User: The starting design is a 77-residue minibinder against the acyl carrier protein of Thermoflexibacter ruber.

Target: MEQILKEFQKVLTQNFFVKPDAVGYTKSFYEDLKLSESEFVAMIAHTENAFHIQIADNEIPKIRRVRDIVKYINQSQMQ

Starting design: MFQNRRDISGFTPRQRAEAEELHEEYLAVAAEAERHFDAGARLPDSPEKLRLYRAGRRILRGAIAVYNRKLREIARQ

A model of the two together, with the target as the first chain:
Amino acid sequence: MEQILKEFQKVLTQNFFVKPDAVGYTKSFYEDLKLSESEFVAMIAHTENAFHIQIADNEIPKIRRVRDIVKYINQSQMQ
Amino acid sequence: MFQNRRDISGFTPRQRAEAEELHEEYLAVAAEAERHFDAGARLPDSPEKLRLYRAGRRILRGAIAVYNRKLREIARQ
Repeated sequence: MEQILKEFQKVLTQNFFVKPDAVGYTKSFYEDLKLSESEFVAMIAHTENAFHIQIADNEIPKIRRVRDIVKYINQSQMQ
Repeated sequence: MFQNRRDISGFTPRQRAEAEELHEEYLAVAAEAERHFDAGARLPDSPEKLRLYRAGRRILRGAIAVYNRKLREIARQ
């Protein structure tokens, strides 16, 4: 969980205008990180690439906060 | 705005020039993906919206993979 969060924070800071100290576990992508819907979908693609996973279309609407994607990544990598 | 900032602090001037050209190539392809995402964002939930997002994600994942591979090749020079 903590290592996945650290690596996910790199994805955001390397690919978006998001400060490293702004990416907390409870932060929302739209309200706190201020991503547009387009940036959110782009973030999904960067995450899939970085973690070598595929996030199903029906799971994407359930991902609203940093903790949601971290939990998804953790579950996907434990399979 | 799809940035792809990597640590190139150890690059020679030639490696930096190649990395800058590579980054411009990446941005051009990422702009195509962004157009798909922007078009989908204007639609209500629908099969068409999903197709646009899926297509844009496929384009962007491809662009990221190419960028990462070529950047590693530049770093090995």

How does it sit?

Reply: Two binder helices lie across the target helix spanning Glu37 to Asn49. The binder's Phe37, Tyr53 and Leu60 cover the target's Val41, Ala42 and Ala45, while its Lys49, Arg54, Arg57 and Arg61 form salt bridges with surrounding acidic residues. Its N-terminal loop runs along the target's Gln14, Asn15 and Phe17. All structures and outcomes here are computed predictions, not measurements.

Each trial mutates the best design so far, called the template.

User: What does E34F do in the first trial?

Reply: E34F is predicted to bind better and becomes the template. The binder's Glu34, in helix 1, has no lasting target contact, whereas Phe34 rests against the target's Ser38, Glu39 and Ala42. The ring plausibly buries more surface while removing a negative charge near an acidic patch. The gain comes even though binder Phe2 leaves Ala42.

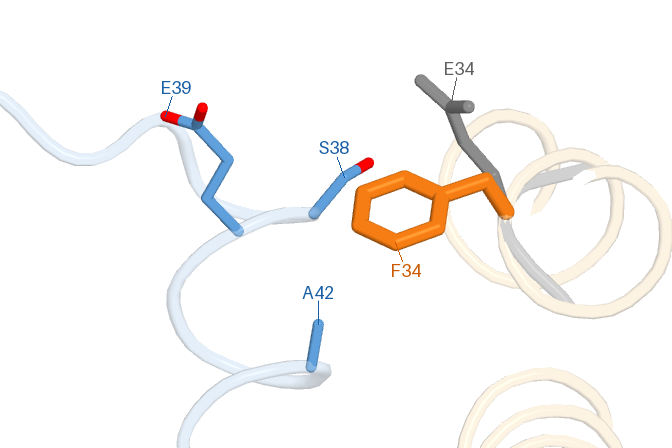
E34F is shown with the old side chain in gray, the new one in orange, and target Ser38, Glu39 and Ala42 in blue. Here and below, any dashes link polar atoms that lie close in one sampled model; the text counts only contacts that most of the models share.

User: What about Y53N/L60N/I64T?

Reply: Y53N/L60N/I64T is computed to be highly unfavorable, so the template stays. In helix 2 of the template, Tyr53 hydrogen-bonds to target Glu37 and covers Val41, Leu60 covers Ala42 and Ala45, and Ile64 meets His46 and Asn49. The mutant docks differently: Asn53 bonds to the target's Ser38 backbone, Asn60 bonds to Asn49, and Thr64 lies against His52 and Ile53. Smaller polar groups probably suit the original nonpolar patch poorly, though no single mutation can be blamed.

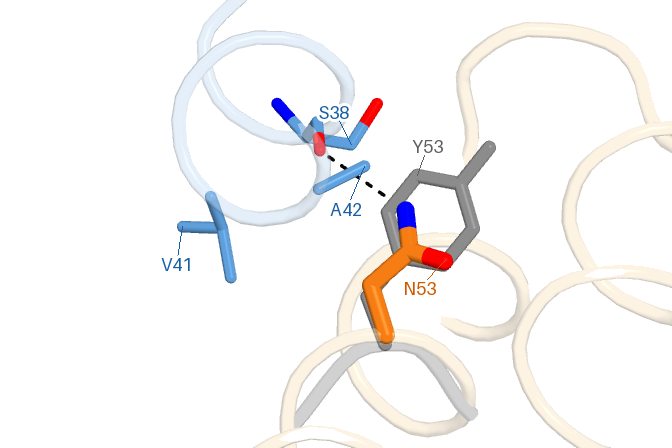
Y53N appears near target Ser38, Val41 and Ala42, with the old binder overlaid on the new pose.

User: And L60I alone?

Reply: L60I is predicted to bind far worse and is dropped. Binder Leu60 spans target Ala42 and Ala45, but Ile60 reaches only Ala45. Both side chains are hydrophobic and equal in size, so shape is the likely cause: isoleucine branches closer to the backbone and may fit less well over the alanines.

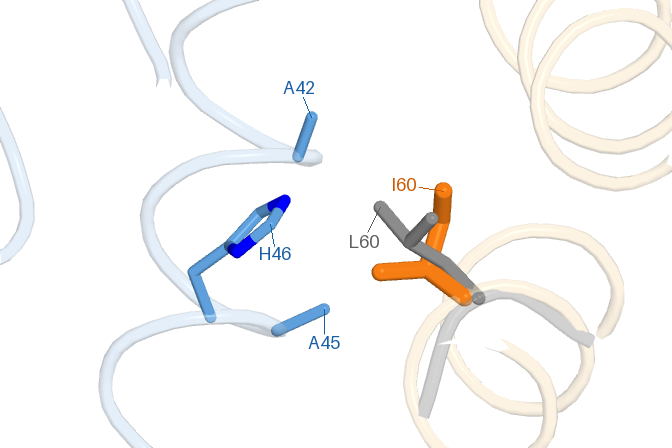
L60I is shown with target Ala42, Ala45 and His46.

User: How does D38N fare?

Reply: D38N is computed to be about neutral, and the template keeps Asp38. Either residue at this helix 1 position makes the same hydrogen bonds to target Ser38, suggesting that the negative charge is dispensable.

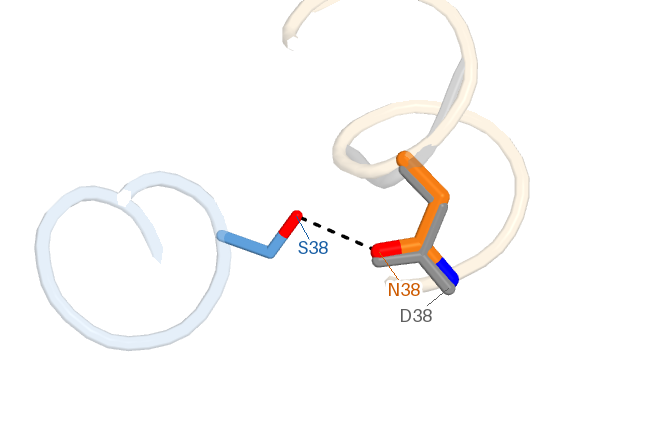
D38N is shown beside target Ser38.

User: What happens with R5H/Y26L/K49N?

Reply: R5H/Y26L/K49N is predicted to destabilize the complex greatly and is not kept. The binder's Arg5 has a backbone hydrogen bond to target Gln14, and its Lys49 a salt bridge to Glu37; neither replacement holds a steady contact. Leu26 leans on target His46, which Tyr26 only grazes in this template, and the binder adopts another pose. The lost polar links may matter, but their effects cannot be separated.

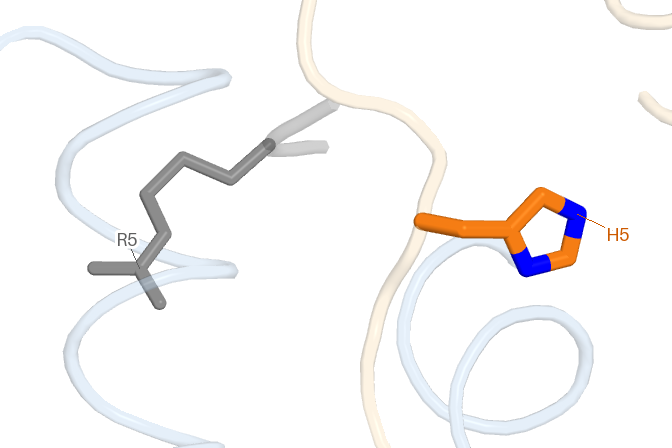
R5H is shown with the old binder overlaid on the new pose and no target residue near enough to draw.

User: And M1R/R5K/H23A?

Reply: M1R/R5K/H23A is computed to be favorable, and these mutations join E34F in the template. In the binder's loop, Lys5 keeps the backbone bond to target Gln14 and also packs against that residue. Position 1 only skims the target before and after, and position 23 in helix 1 has no steady contact either way. Elsewhere, binder Gln3 gains hydrogen bonds to the backbones of target Asn15 and Phe16, and binder Leu50 meets target Asp57. A better seated loop may explain the gain, but the credit belongs to the set.

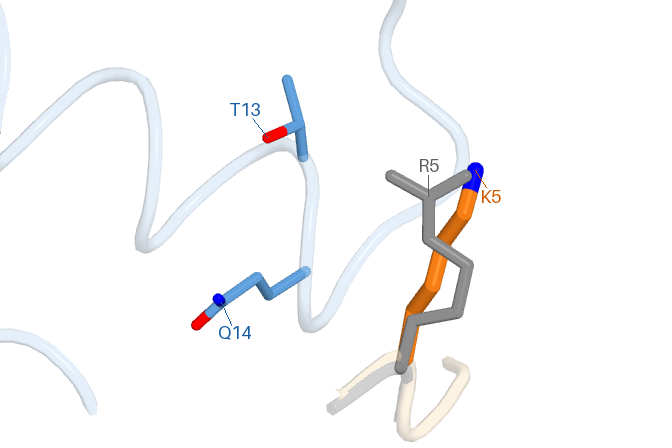
R5K is shown with target Thr13 and Gln14.

User: What does F2T do in that loop?

Reply: F2T is predicted to bind about as well as the template, which stays. Binder Phe2 only brushes target Asn15 and Phe17, while Thr2 hydrogen-bonds to the Asn15 backbone. An exposed bond like this may gain little because it replaces one to water.

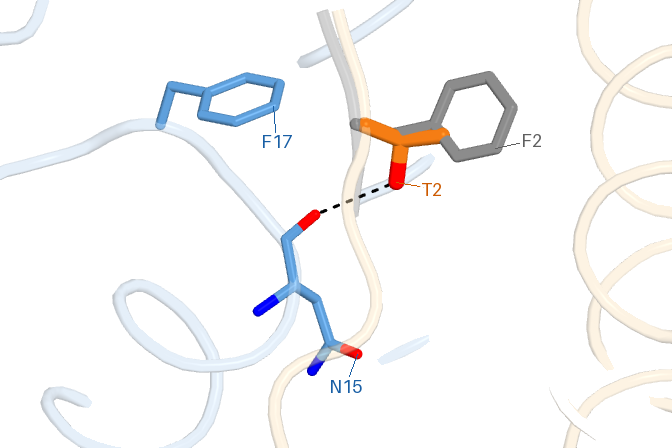
F2T is shown with target Asn15 and Phe17.

User: And the combination F2T/F37L/L60I?

Reply: F2T/F37L/L60I is predicted to bind worse and is set aside. Binder Thr2 again bonds to target Asn15. Leu37 preserves Phe37's contacts with target Ser38, Val41 and Ala42, and Ile60 here reaches both target alanines, as Leu60 does. The contacts do not explain the loss, although the earlier trial makes L60I a suspect.

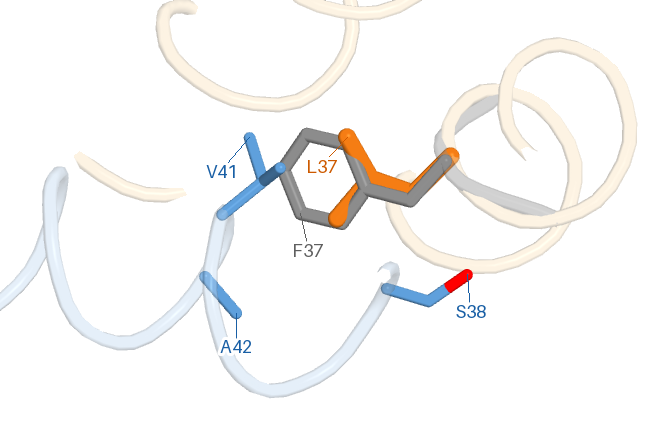
F37L is shown against target Ser38, Val41 and Ala42.

User: What comes of Y26T/R54H/I64V?

Reply: Y26T/R54H/I64V is computed to be strongly unfavorable, leaving the template unchanged. Binder Thr26 loses the tyrosine's hydrogen bond to target His46, and His54 offers target Asp57 a hydrogen bond in place of a salt bridge. Val64 still meets target His46 and Asn49 and adds Ala45. The pose shifts, creating some contacts elsewhere but separating binder Gln3 from target Thr13 and Asn15. The shorter side chains may together lack the reach to hold the original arrangement.

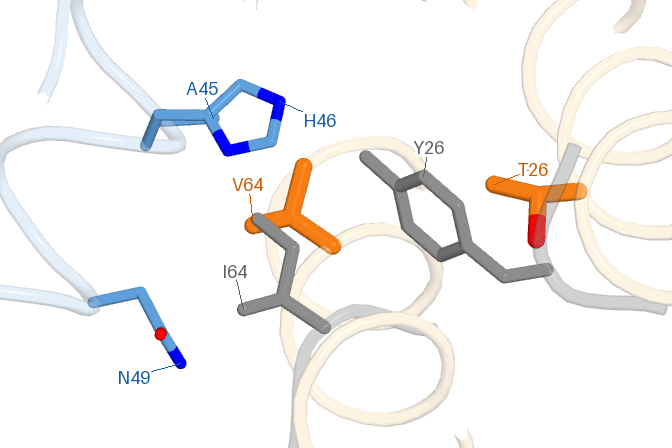
I64V and Y26T are shown with target Ala45, His46 and Asn49.

User: How about R6K/F34W/L60A?

Reply: With R6K/F34W/L60A, the design is predicted to bind much worse and is discarded. Binder Lys6 stays against target Gln14 but lacks arginine's hydrogen bonds to Gln14 and Asn15. In a shifted pose, Trp34 lies on target Glu37 and Val41, away from Phe34's site, and Ala60 gives up both target alanines, merely grazing Val41. Binder Gln3 also loses contacts, while Phe2, Tyr26 and Leu27 find new ones. Adding bulk on one helix and removing it from the other may upset their joint fit.

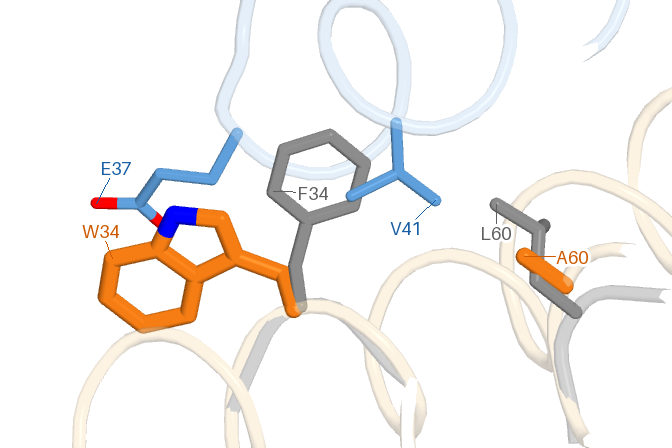
F34W and L60A appear with target Glu37 and Val41, the old binder overlaid on the new pose.

User: What does Y26K/A41G/L60M give?

Reply: Y26K/A41G/L60M is predicted to destabilize the complex severely and is not adopted. Binder Lys26 loses the hydrogen bond to target His46, Gly41 retains little of alanine's contact with Glu37, and Met60 covers Ala45 without Ala42. Binder Phe37 also loses its backbone bond to target Ser38. Each replacement is more flexible, which could make the binding face harder to hold in shape.

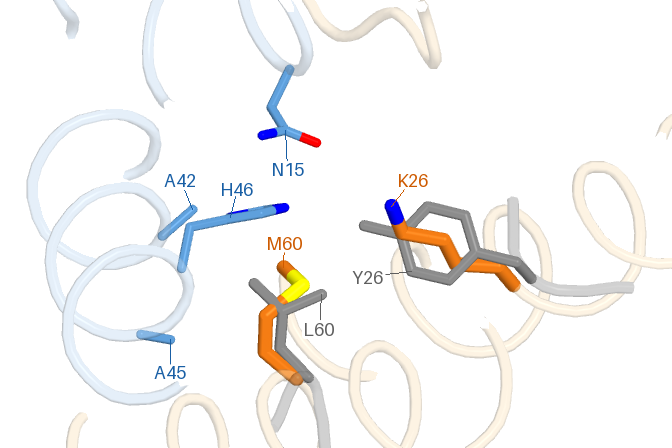
L60M and Y26K are shown with target Asn15, Ala42, Ala45 and His46.

User: What about L60I alone on the current template?

Reply: Once more L60I is predicted to bind far worse, so Leu60 stays. Ile60 touches target Ala45 and His46 instead of Ala42 and Ala45, and neighboring binder Arg61 stops packing against Ala45 and Glu48. Isoleucine's contacts vary between trials, yet every design carrying it falls behind, which suggests a preference for leucine's shape beyond any one contact.

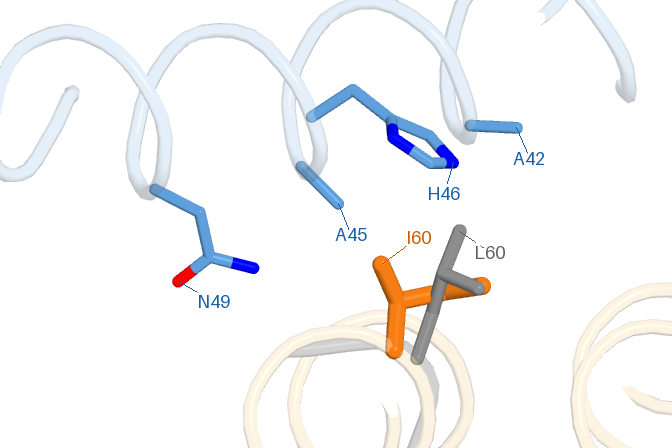
L60I is shown with target Ala42, Ala45, His46 and Asn49.

User: And R1H/Y26F/Y53F?

Reply: R1H/Y26F/Y53F is computed to be very unfavorable and is dropped. Binder His1 loses Arg1's faint contacts. Without hydroxyls, Phe26 cannot hydrogen-bond to target His46, nor Phe53 to Glu37. Phe26 moves onto target Ala45, while Phe53 leaves Val41 and just skims Asp57; binder Ala41 also parts from Glu37. The hydroxyls may help position the rings, though neither is tested alone.

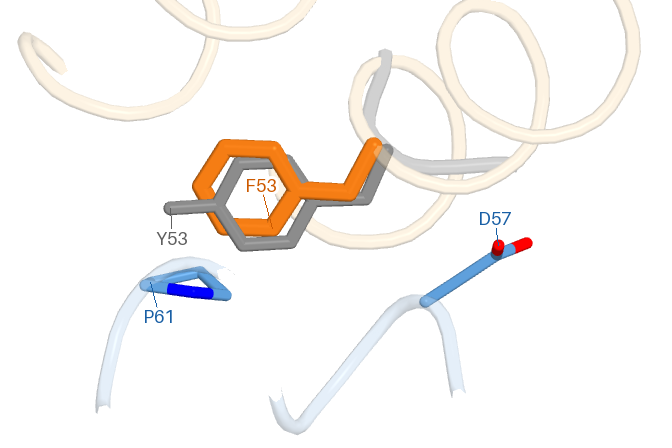
Y53F appears with target Asp57 and Pro61, the old binder overlaid on the new pose.

User: How does R61F/I64Y/A65M turn out?

Reply: R61F/I64Y/A65M is predicted to destabilize the complex greatly, so the template stands. Binder Phe61 lies against target Glu48 and Asn49 but cannot replace arginine's salt bridge to Glu48. Tyr64 keeps target His46, leaves Asn49 and bonds to Asn15, while position 65 remains marginal. Although binder Leu60 gains contact with His46, Arg6 and Tyr26 lose their bonds to target Asn15 and His46. Lost charge pairing and crowding by the larger ring are both plausible causes.

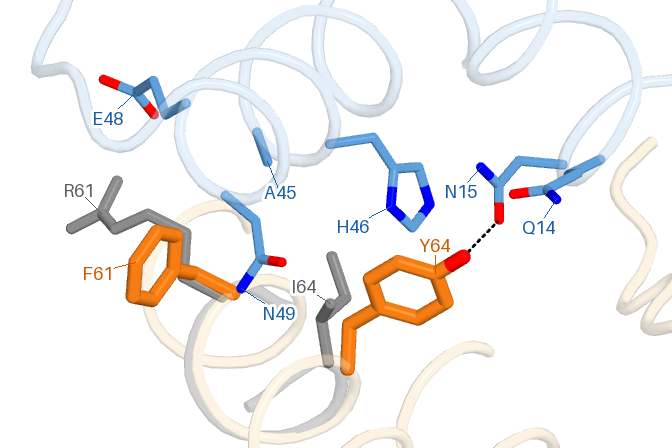
R61F and I64Y are shown with target Gln14, Asn15, Ala45, His46, Glu48 and Asn49.

User: What about F2A/R57Y/I64A?

Reply: F2A/R57Y/I64A is computed to be highly unfavorable and is rejected. No reliable pose emerges, so only the old contacts can be described. Binder Phe2 is peripheral, and Ile64 covers target His46 and Asn49. Arg57 lies across target Val41 and Ala45, pairs with Glu48 and Asp57, and bonds to the Ile55 backbone. A neutral tyrosine is unlikely to do all that, but its share of the loss is unknown.

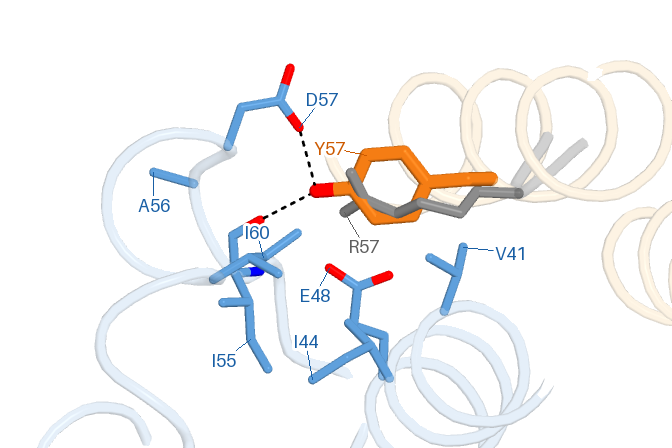
R57Y is shown with target Val41, Ile44, Glu48, Ile55, Ala56, Asp57 and Ile60.

User: What does N4V do?

Reply: N4V leaves predicted binding essentially unchanged and is not carried forward. Binder Asn4 grazes target Gln14, and Val4 grazes Gln14 and Asn15, so this loop side chain probably contributes little.

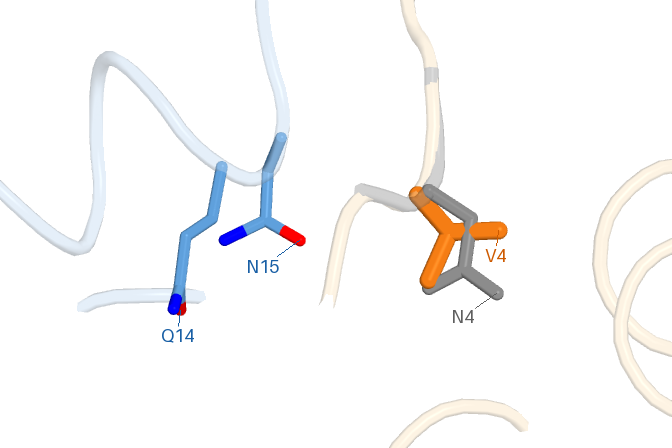
N4V is shown beside target Gln14 and Asn15.

User: And A65S?

Reply: A65S is computed to be roughly neutral, and Ala65 remains. Both small residues at this helix 2 position scarcely reach target Asn49, and the added hydroxyl finds no steady partner on the target.

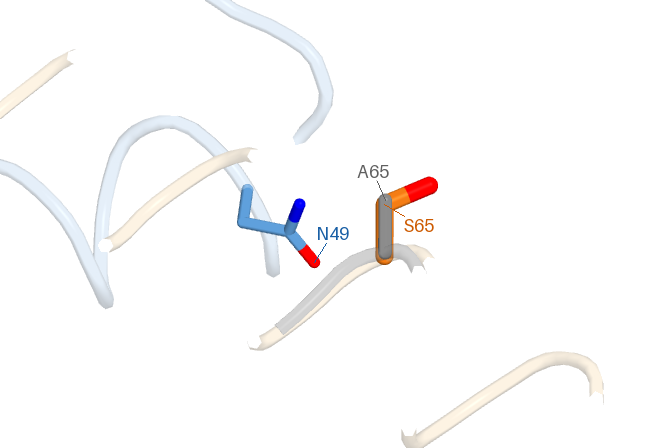
A65S is shown beside target Asn49.

User: Which design is best overall?

Reply: The template carrying M1R/R5K/H23A/E34F is best. It is predicted to bind far better than the start, with a confidently modelled interface.

Final design: RFQNKRDISGFTPRQRAEAEELAEEYLAVAAEAFRHFDAGARLPDSPEKLRLYRAGRRILRGAIAVYNRKLREIARQ

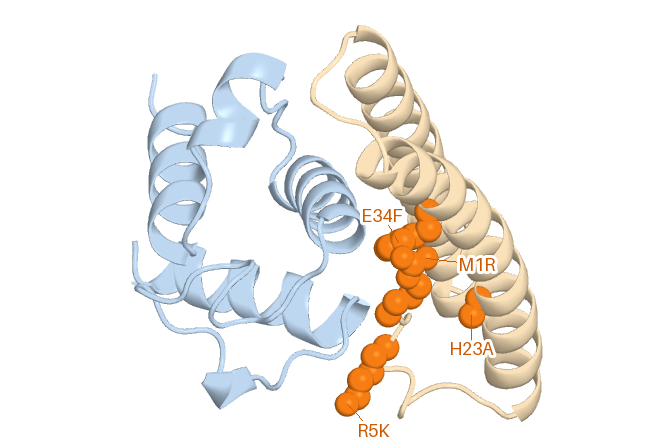
The final complex shows the target in pale blue and the binder in pale orange, with the M1R/R5K/H23A/E34F side chains as orange spheres.

User: What does this target want from a binder?

Reply: The predictions favor well-fitted hydrophobic cover over the target's Val41, Ala42 and Ala45. Single mutations support phenylalanine at binder position 34 and leucine at 60, with Phe37 and Ile64 packing alongside.

Around that center, they favor positive side chains facing the target's acids: binder Lys49 to Glu37, Arg54 and Arg57 to Asp57, and Arg57 and Arg61 to Glu48. Binder Tyr26 and Tyr53 supply hydrogen bonds to target His46 and Glu37, and the loop's Gln3, Lys5 and Arg6 hold the target from Thr13 to Phe17. These preferences are less certain, resting on contacts and combined mutations.

Binder positions 2, 4, 38 and 65 tolerate the single mutations tried, without predicted gain. The predictions argue against replacing Leu60, even with isoleucine, and against combinations that make the center polar, remove the tyrosine hydroxyls or give up the salt bridges.